# Shaping a nanobody against the molybdopterin synthase sulfur carrier subunit

The starting design is a nanobody that sets CDR2 against the strands of the bacterial molybdopterin synthase sulfur carrier subunit, while CDR3 reaches toward a neighbouring helix. All structures and binding effects here are model predictions, not experimental findings.

Target: MINQEITPGFITVEFLGIPKLKAGVPFCKAPAGSLSSIINNLKNRFPKLSQEFLPSPSGKSHVLYSLNGDYFLNDPDTILLDGQQLLIISADAGG

Starting design: EVQLVESGGGLVQPGRSLTLSCAASGFTVSRVLMTWYRQAPGKQRELVAFIFRRITSYADSVKGRFTISRDNAKNSIYLQMNSLRPEDTALYYCAADLSYYDYDGPYELYWGQGTQVTVSS

This is the structural model for those sequences.
Amino acid sequence: MINQEITPGFITVEFLGIPKLKAGVPFCKAPAGSLSSIINNLKNRFPKLSQEFLPSPSGKSHVLYSLNGDYFLNDPDTILLDGQQLLIISADAGG
Amino acid sequence: EVQLVESGGGLVQPGRSLTLSCAASGFTVSRVLMTWYRQAPGKQRELVAFIFRRITSYADSVKGRFTISRDNAKNSIYLQMNSLRPEDTALYYCAADLSYYDYDGPYELYWGQGTQVTVSS
């Protein structure tokens, strides 16, 4: 579809709630791509956060994903494009 | 100075409705993650609902019965509670996550004093 010369795209990842505590920063940049590829990138960069991405015993992740705070993302194959914002949110007080 | 003031609690019969309000001052509710929590006697505090920008989320136990909303002109959030059950009896708290504006600050919620909801025959 697109020719061979590609400038890599980047998205902004914002962390809200417990994810901010675990990441140690409020946001970061990540390569654009599928939600699953972005999550894998973040697991490698933020070890304390990686357990939040695993399914709970009920089969659900500990966190929610949103495109720019406009709607939730549930499909790991969803493609995020250059310049988009991914929110990673948990409001569980845990404590 | 940050303040959160909850109101609207009371004693109601099962199946009835209540609307809780949380008036905020010292920050703008539309710019932060706002959350309703509840705590029943002898139980841990649990998340009820949150609102941030255009997304809302609900605990499974209240989904379809409770609705969180925001009124930016009044700098307030609300919790519409329908089809109330005895299990909804709890002290309900409004909370704000202001850490989004404090790059170096720790994660810390700001809480109101709570408003009691009692659902009983």
């Amino acid at each position: 579809m697109i020719n061979q010369e590609i400038t890599p795209g980047f998205i902004t990842v914002e962390f809200l709630g417990i994810p901010k505590l675990k990441a140690g920063v409020p946001f970061c940049k990540a390569p654009a791509g599928s939600l699953s590829s972005i999550i894998n990138n973040l697991k490698n960069r933020f070890p304390k956060l990686s357990q939040e991405f695993l399914p709970s015993p009920s089969g659900k992740s500990h966190v929610l994903y949103s495109l720019n705070g406009d709607y939730f993302l549930n499909d790991p194959d969803t493609i995020l494009l250059d310049g988009q914002q991914l929110l990673i949110i948990s409001a569980d007080a845990g404590g | 100075e940050v303040q959160l003031v909850e109101s609207g609690g009371g004693l109601v019969q099962p199946g009835r409705s209540l609307t809780l309000s949380c008036a905020a001052s010292g920050f703008t509710v539309s710019r932060v993650l706002m959350t309703w929590y509840r705590q029943a006697p002898g139980k841990q505090r649990e998340l009820v609902a949150f609102i941030f920008r255009r997304i809302t989320s609900y605990a499974d136990s209240v989904k379809g019965r409770f609705t969180i909303s925001r009124d930016n002109a009044k700098n307030s959030i609300y919790l519409q509670m329908n089809s109330l059950r005895p299990e909804d009896t709890a002290l309900y708290y409004c909370a704000a996550d202001l850490s989004y504006y404090d790059y170096d600050g720790p994660y810390e919620l700001y809480w109101g004093q709570g408003t009691q909801v009692t659902v009983s025959s």

Numbering runs sequentially along each chain rather than by an antibody scheme, and residues belong to the binder unless marked as the target's.

In CDR2, F50 rests on target L64, I89 and A91, and F52 on target L16 and L87. R53 forms a salt bridge with target E14, and R54 and I55 pair their backbones with target G69. CDR3 hydrogen-bonds to target E14, G17 and K20. Each mutant is compared with its parent, the best design so far.

## The CDR2 turn and its CDR3 neighbours

The first mutant is R54G/Y100M/G105Q, and predicted affinity worsens sharply. In the parent, R54 makes a salt bridge with target D70 and Y100 hydrogen-bonds to target E14. The swaps remove both interacting groups, but the model cannot place this mutant reliably, and no single swap can be blamed.

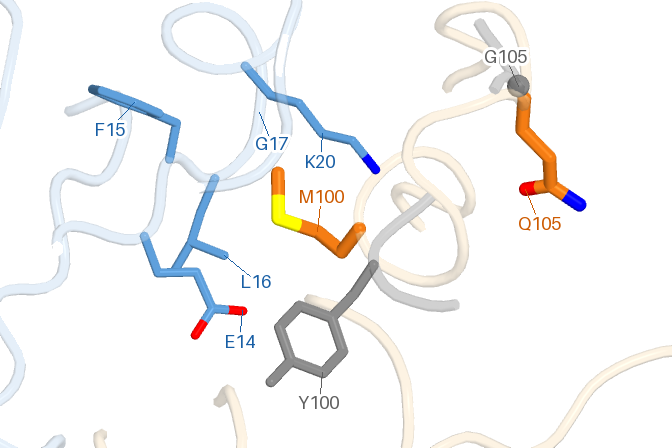
Y100M and G105Q near target E14, L16 and K20, with old side chains gray, new ones orange and target residues blue. Each close-up shows one of several predicted models, with close polar atoms joined by dashes; a bond that most other predictions lack is treated as absent in the text.

Next comes R54K/S57H, a tighter predicted binder than the parent. K54 keeps the backbone bond to target G69 but gives up the salt bridge. Where serine only grazed the surface, H57 lies against target L64 and hydrogen-bonds to the backbone of target A91. F50 gains target F72, while Y37 and F50 lose target A91 and Y107 loses target I18. Histidine's longer reach may explain the gain, though the swaps are not separated. Both carry forward.

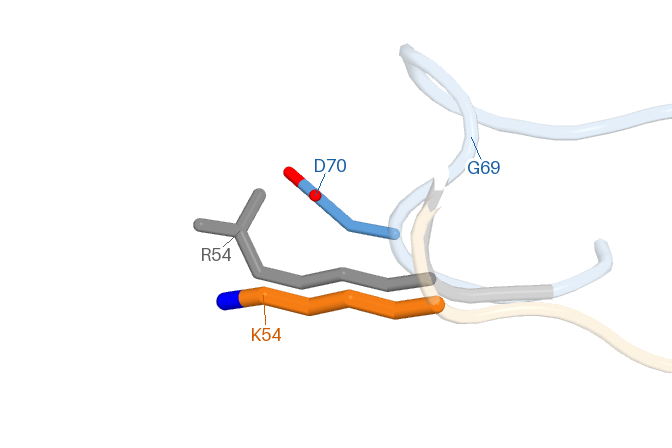
R54K beside target G69 and D70.

The model suggests that I55Y/H57S/Y100E leaves affinity far lower. No dependable pose emerges. Tyrosine may crowd the spot where I55 meets target G69, Y71 and F72, serine lacks the reach of H57, and glutamate could repel target E14.

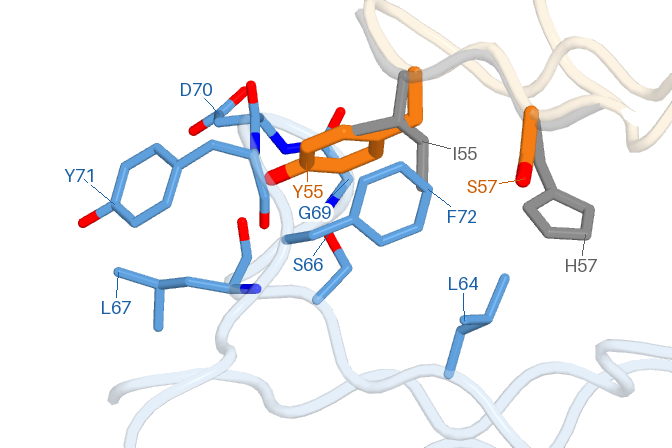
I55Y and H57S, laid onto the parent's pose, near target L64, G69 and F72.

By the model's reckoning, K54G/I55Y is a much weaker binder than the parent. Both original residues sit against target G69, and the mutant has no trustworthy placement. Glycine could loosen the turn, or tyrosine could be too bulky for it.

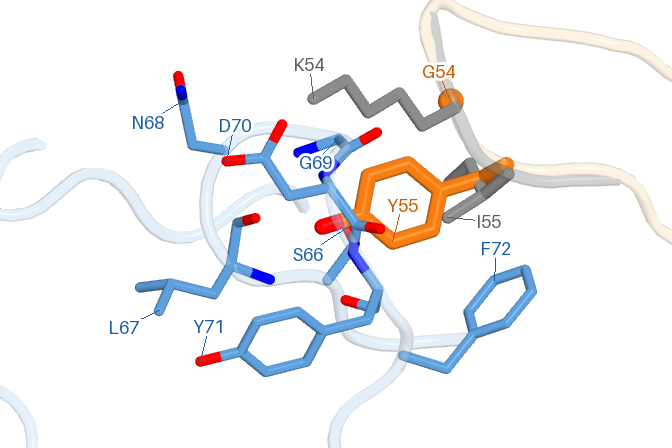
K54G and I55Y, laid onto the parent's pose, along target S66 to F72.

With H57W/G105W, predicted affinity worsens. W57 touches target L64 and F72 but loses the hydrogen bond to target A91, while W105 finds no lasting partner where glycine brushed target K20. One or both large rings may be awkward to accommodate.

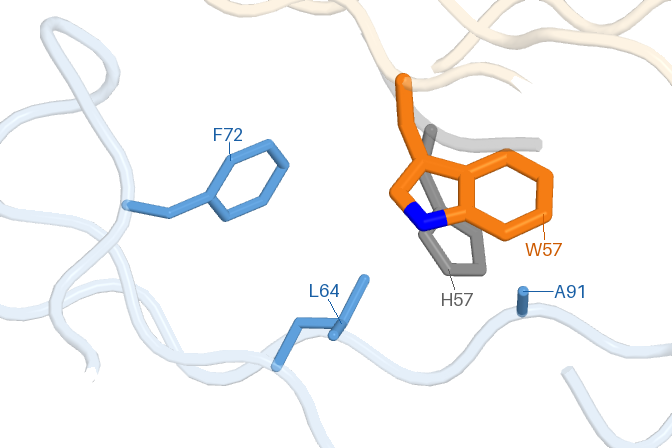
H57W near target L64, F72 and A91.

## The rim of the interface

Y103I gives a binder predicted to be about as tight as the parent. Tyrosine covers target P26 and F27, whereas isoleucine reaches only the proline, so the aromatic contact seems dispensable. Like other ties, this mutant is not carried forward.

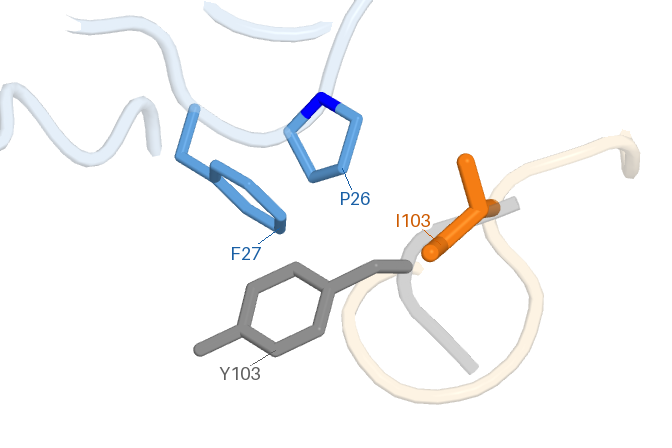
Y103I by target P26 and F27, with the parent laid onto the new pose.

The model suggests that T56R leaves affinity about where it was. Both side chains merely skim target F72, so the added charge apparently has little to act on.

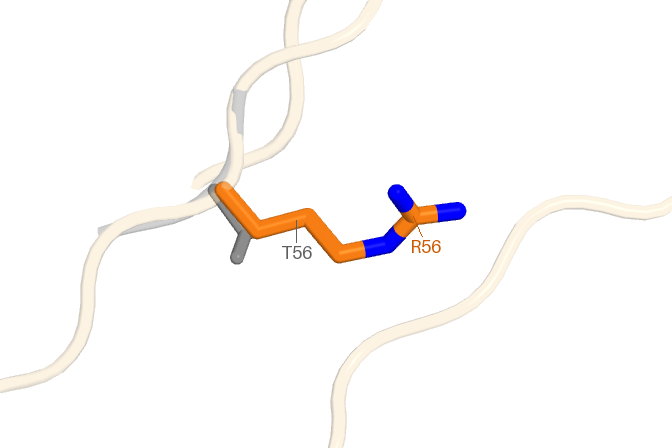
T56R, with no target residue close enough to draw.

As modelled, H57Y/G105L binds about as well as the parent. Y57 keeps target L64 but drops the bond to target A91, and L105 gains a backbone hydrogen bond to target K20. These changes may cancel, or each may matter little.

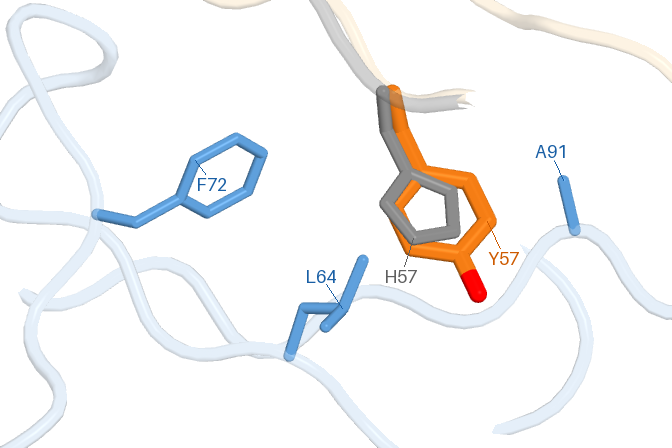
H57Y near target L64, F72 and A91.

## CDR3 over target E14 and the helix

For Y100I, predicted affinity is roughly maintained. Isoleucine still rests on target L16 but cannot hydrogen-bond to target E14, and elsewhere Y37 picks up the backbone of target G94. The tyrosine's bond may be worth little, as is common when water competes for the same groups.

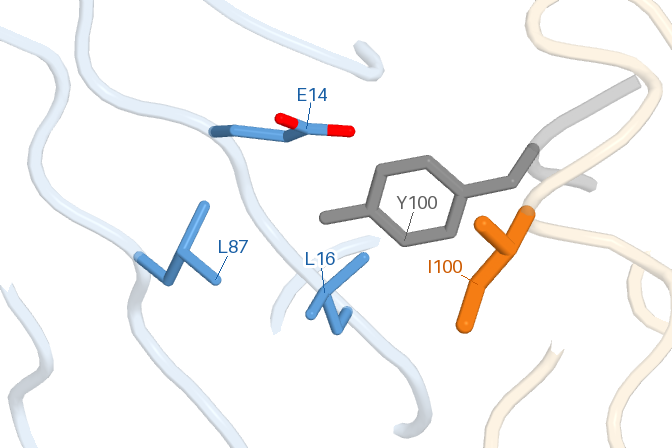
Y100I near target E14, L16 and L87.

Y100S gives a binder predicted to be tighter than the parent. Serine gives up the bond to target E14 and the packing on target L16, scarcely reaching either, so its contacts do not explain the gain. A small side chain might let the loop settle more comfortably. This mutant becomes the parent.

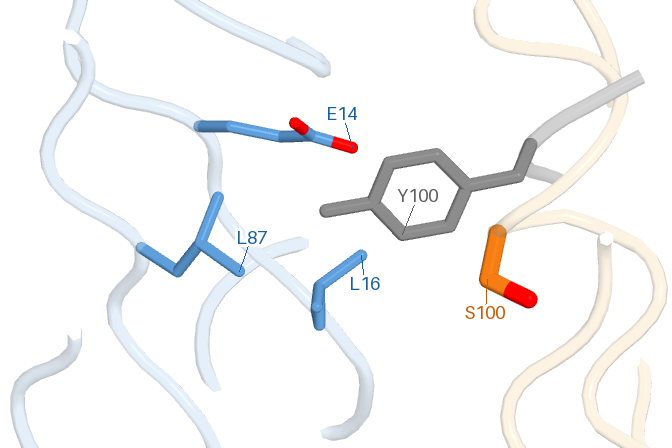
Y100S near target E14, L16 and L87.

The model suggests that D97K/Y103N/Y107H leaves affinity far lower. K97 touches target G17 and G95 but loses aspartate's hydrogen bond to the target G17 backbone. N103 abandons target E14, P26 and F27, all held by Y103 in this parent, and H107 moves from target G17 and I18 to K20. Although I55 regains its backbone bond to target G69, the combined losses plausibly undo CDR3's grip.

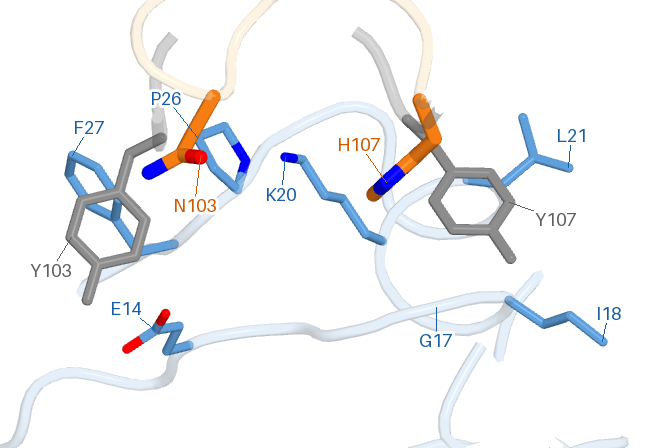
Y103N and Y107H among target E14, G17, I18, K20, P26 and F27.

## The strand face and its edges

With K54H/T56S/G105L, predicted affinity improves. H54 keeps the backbone bond to target G69 and the packing on target D70, without the salt bridge K54 makes in this parent. S56 remains peripheral, and position 105 bonds through its backbone to target K20 both before and after. The contacts offer no clear reason for the gain. All three swaps carry forward.

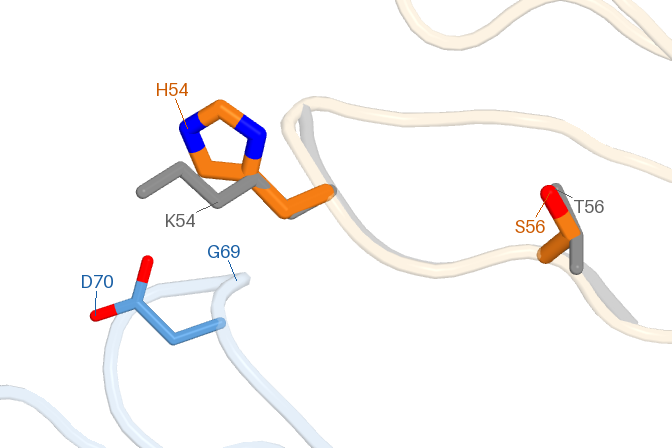
K54H and T56S, with target G69 and D70.

Next is F52W/H57V/S99W, a far looser predicted binder than the parent. Its pose is uncertain. Tryptophan may overfill the place of F52 on target L16 and L87, or disturb the S99 backbone bond to target K20, while valine may fall short of target L64, which H57 reaches.

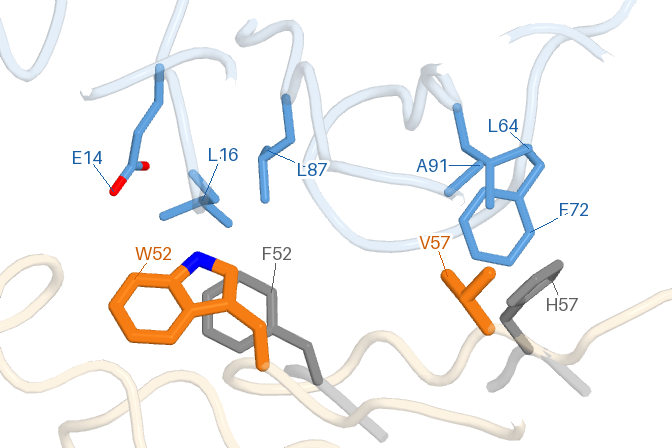
F52W and H57V near target L16, L64, F72 and L87.

The model suggests that R53N/D102T/Y103Q lowers affinity. N53 hydrogen-bonds to target N68, G69 and D70, replacing arginine's salt bridge to target E14 and bond to target Q85. Q103 keeps only target F27, and position 102 has no steady partner either way. L33 also loses target L16, and Y107 loses target L21. The new hydrogen bonds apparently do not repay these losses.

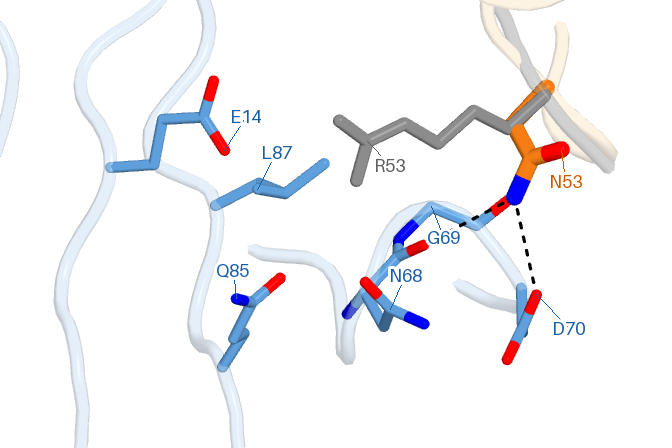
R53N among target E14, N68, G69, D70 and Q85.

By the model's reckoning, H54K/Y103G is about as good a binder as the parent. Lysine reproduces histidine's contacts. Glycine sheds target E14, P26 and F27 and gains a backbone bond to target K20, again suggesting that the Y103 ring is optional.

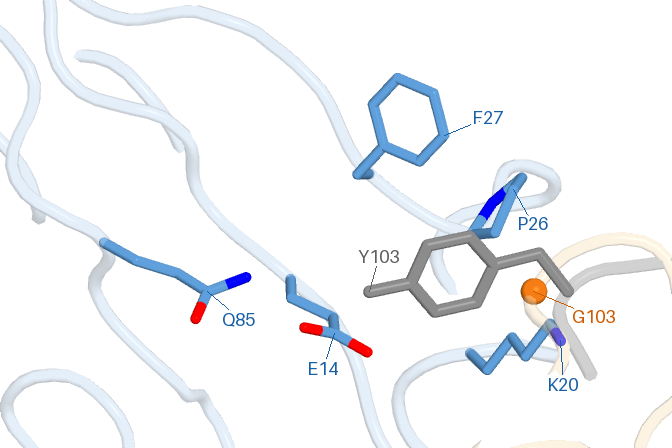
Y103G near target E14, K20, P26 and F27.

For I55Y/S100E/L109E, predicted affinity worsens greatly. The model finds no convincing pose. Tyrosine may again disrupt the fit of I55 against target G69, Y71 and F72, and glutamate puts a like charge where S100 approaches target E14. L109 has no stable target contact to lose.

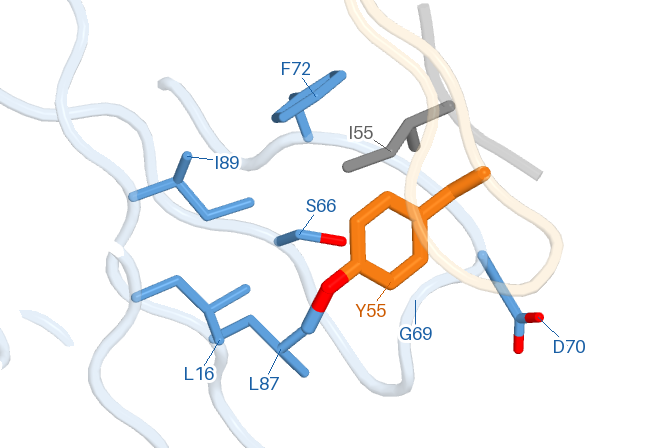
I55Y near target S66, G69, F72 and L87.

H54R/H57Y gives a binder predicted to be about as tight as the parent. R54 keeps the backbone pairing and adds a salt bridge with target D70, while Y57 keeps target L64 and adds target F72. Extra contacts need not bring a net gain, perhaps because forming them displaces water and restricts side chains.

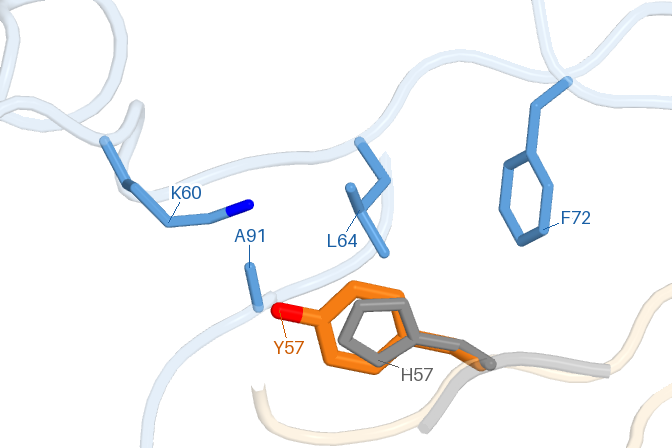
H57Y near target K60, L64, F72 and A91.

The model suggests that I55Y/H57S leaves affinity far lower. The swaps alter the packing of I55 around target G69 and of H57 on target L64, and no reliable pose remains. Since the starting design docks with S57, suspicion falls mainly on tyrosine, although it is never tested alone.

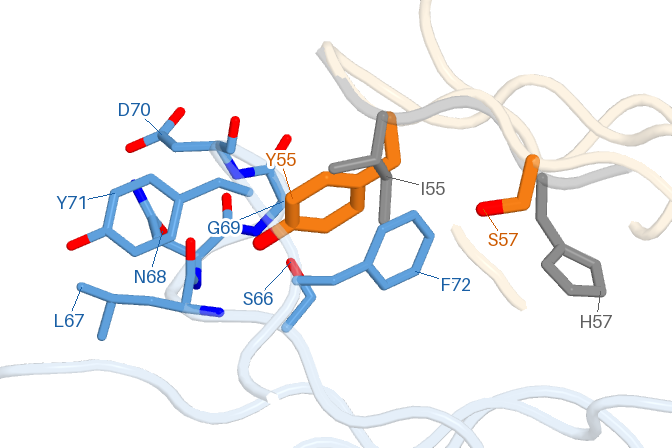
I55Y and H57S, laid onto the parent's pose, along target S66 to F72.

## The whole interface

The best design is the start with R54H/T56S/S57H/Y100S/G105L. Its interface is confidently modelled, and it is predicted to bind far better than the start.

Final design: EVQLVESGGGLVQPGRSLTLSCAASGFTVSRVLMTWYRQAPGKQRELVAFIFRHISHYADSVKGRFTISRDNAKNSIYLQMNSLRPEDTALYYCAADLSSYDYDLPYELYWGQGTQVTVSS

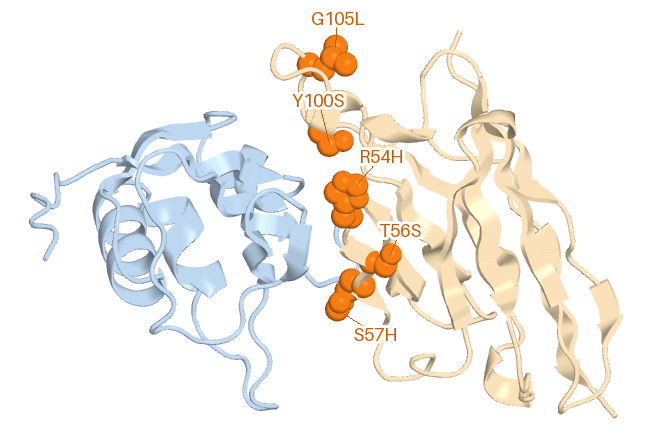
The final complex, with the target pale blue, the binder pale orange and side chains that differ from the start as orange spheres.

The predictions favor a hydrophobic centre in CDR2: F50 on target L64 and I89, F52 on target L16 and L87, and a compact I55 against target G69, Y71 and F72. Beside it, they favor R53 paired with target E14. Position 54 accepts histidine, lysine or arginine, each preserving the backbone bond to target G69, and position 57 suits histidine or tyrosine on target L64.

In CDR3, they favor a small serine at 100, backbone bonds from 99 and 105 to target K20, and retaining D97 and Y107 near the helix, though those two are only changed together. Positions 56 and 103 are permissive.

The swaps to avoid are inferred from combined mutants: tyrosine at 55 above all, then glycine at 54, glutamate at 100, asparagine at 53, and tryptophan at 52, 57, 99 or 105.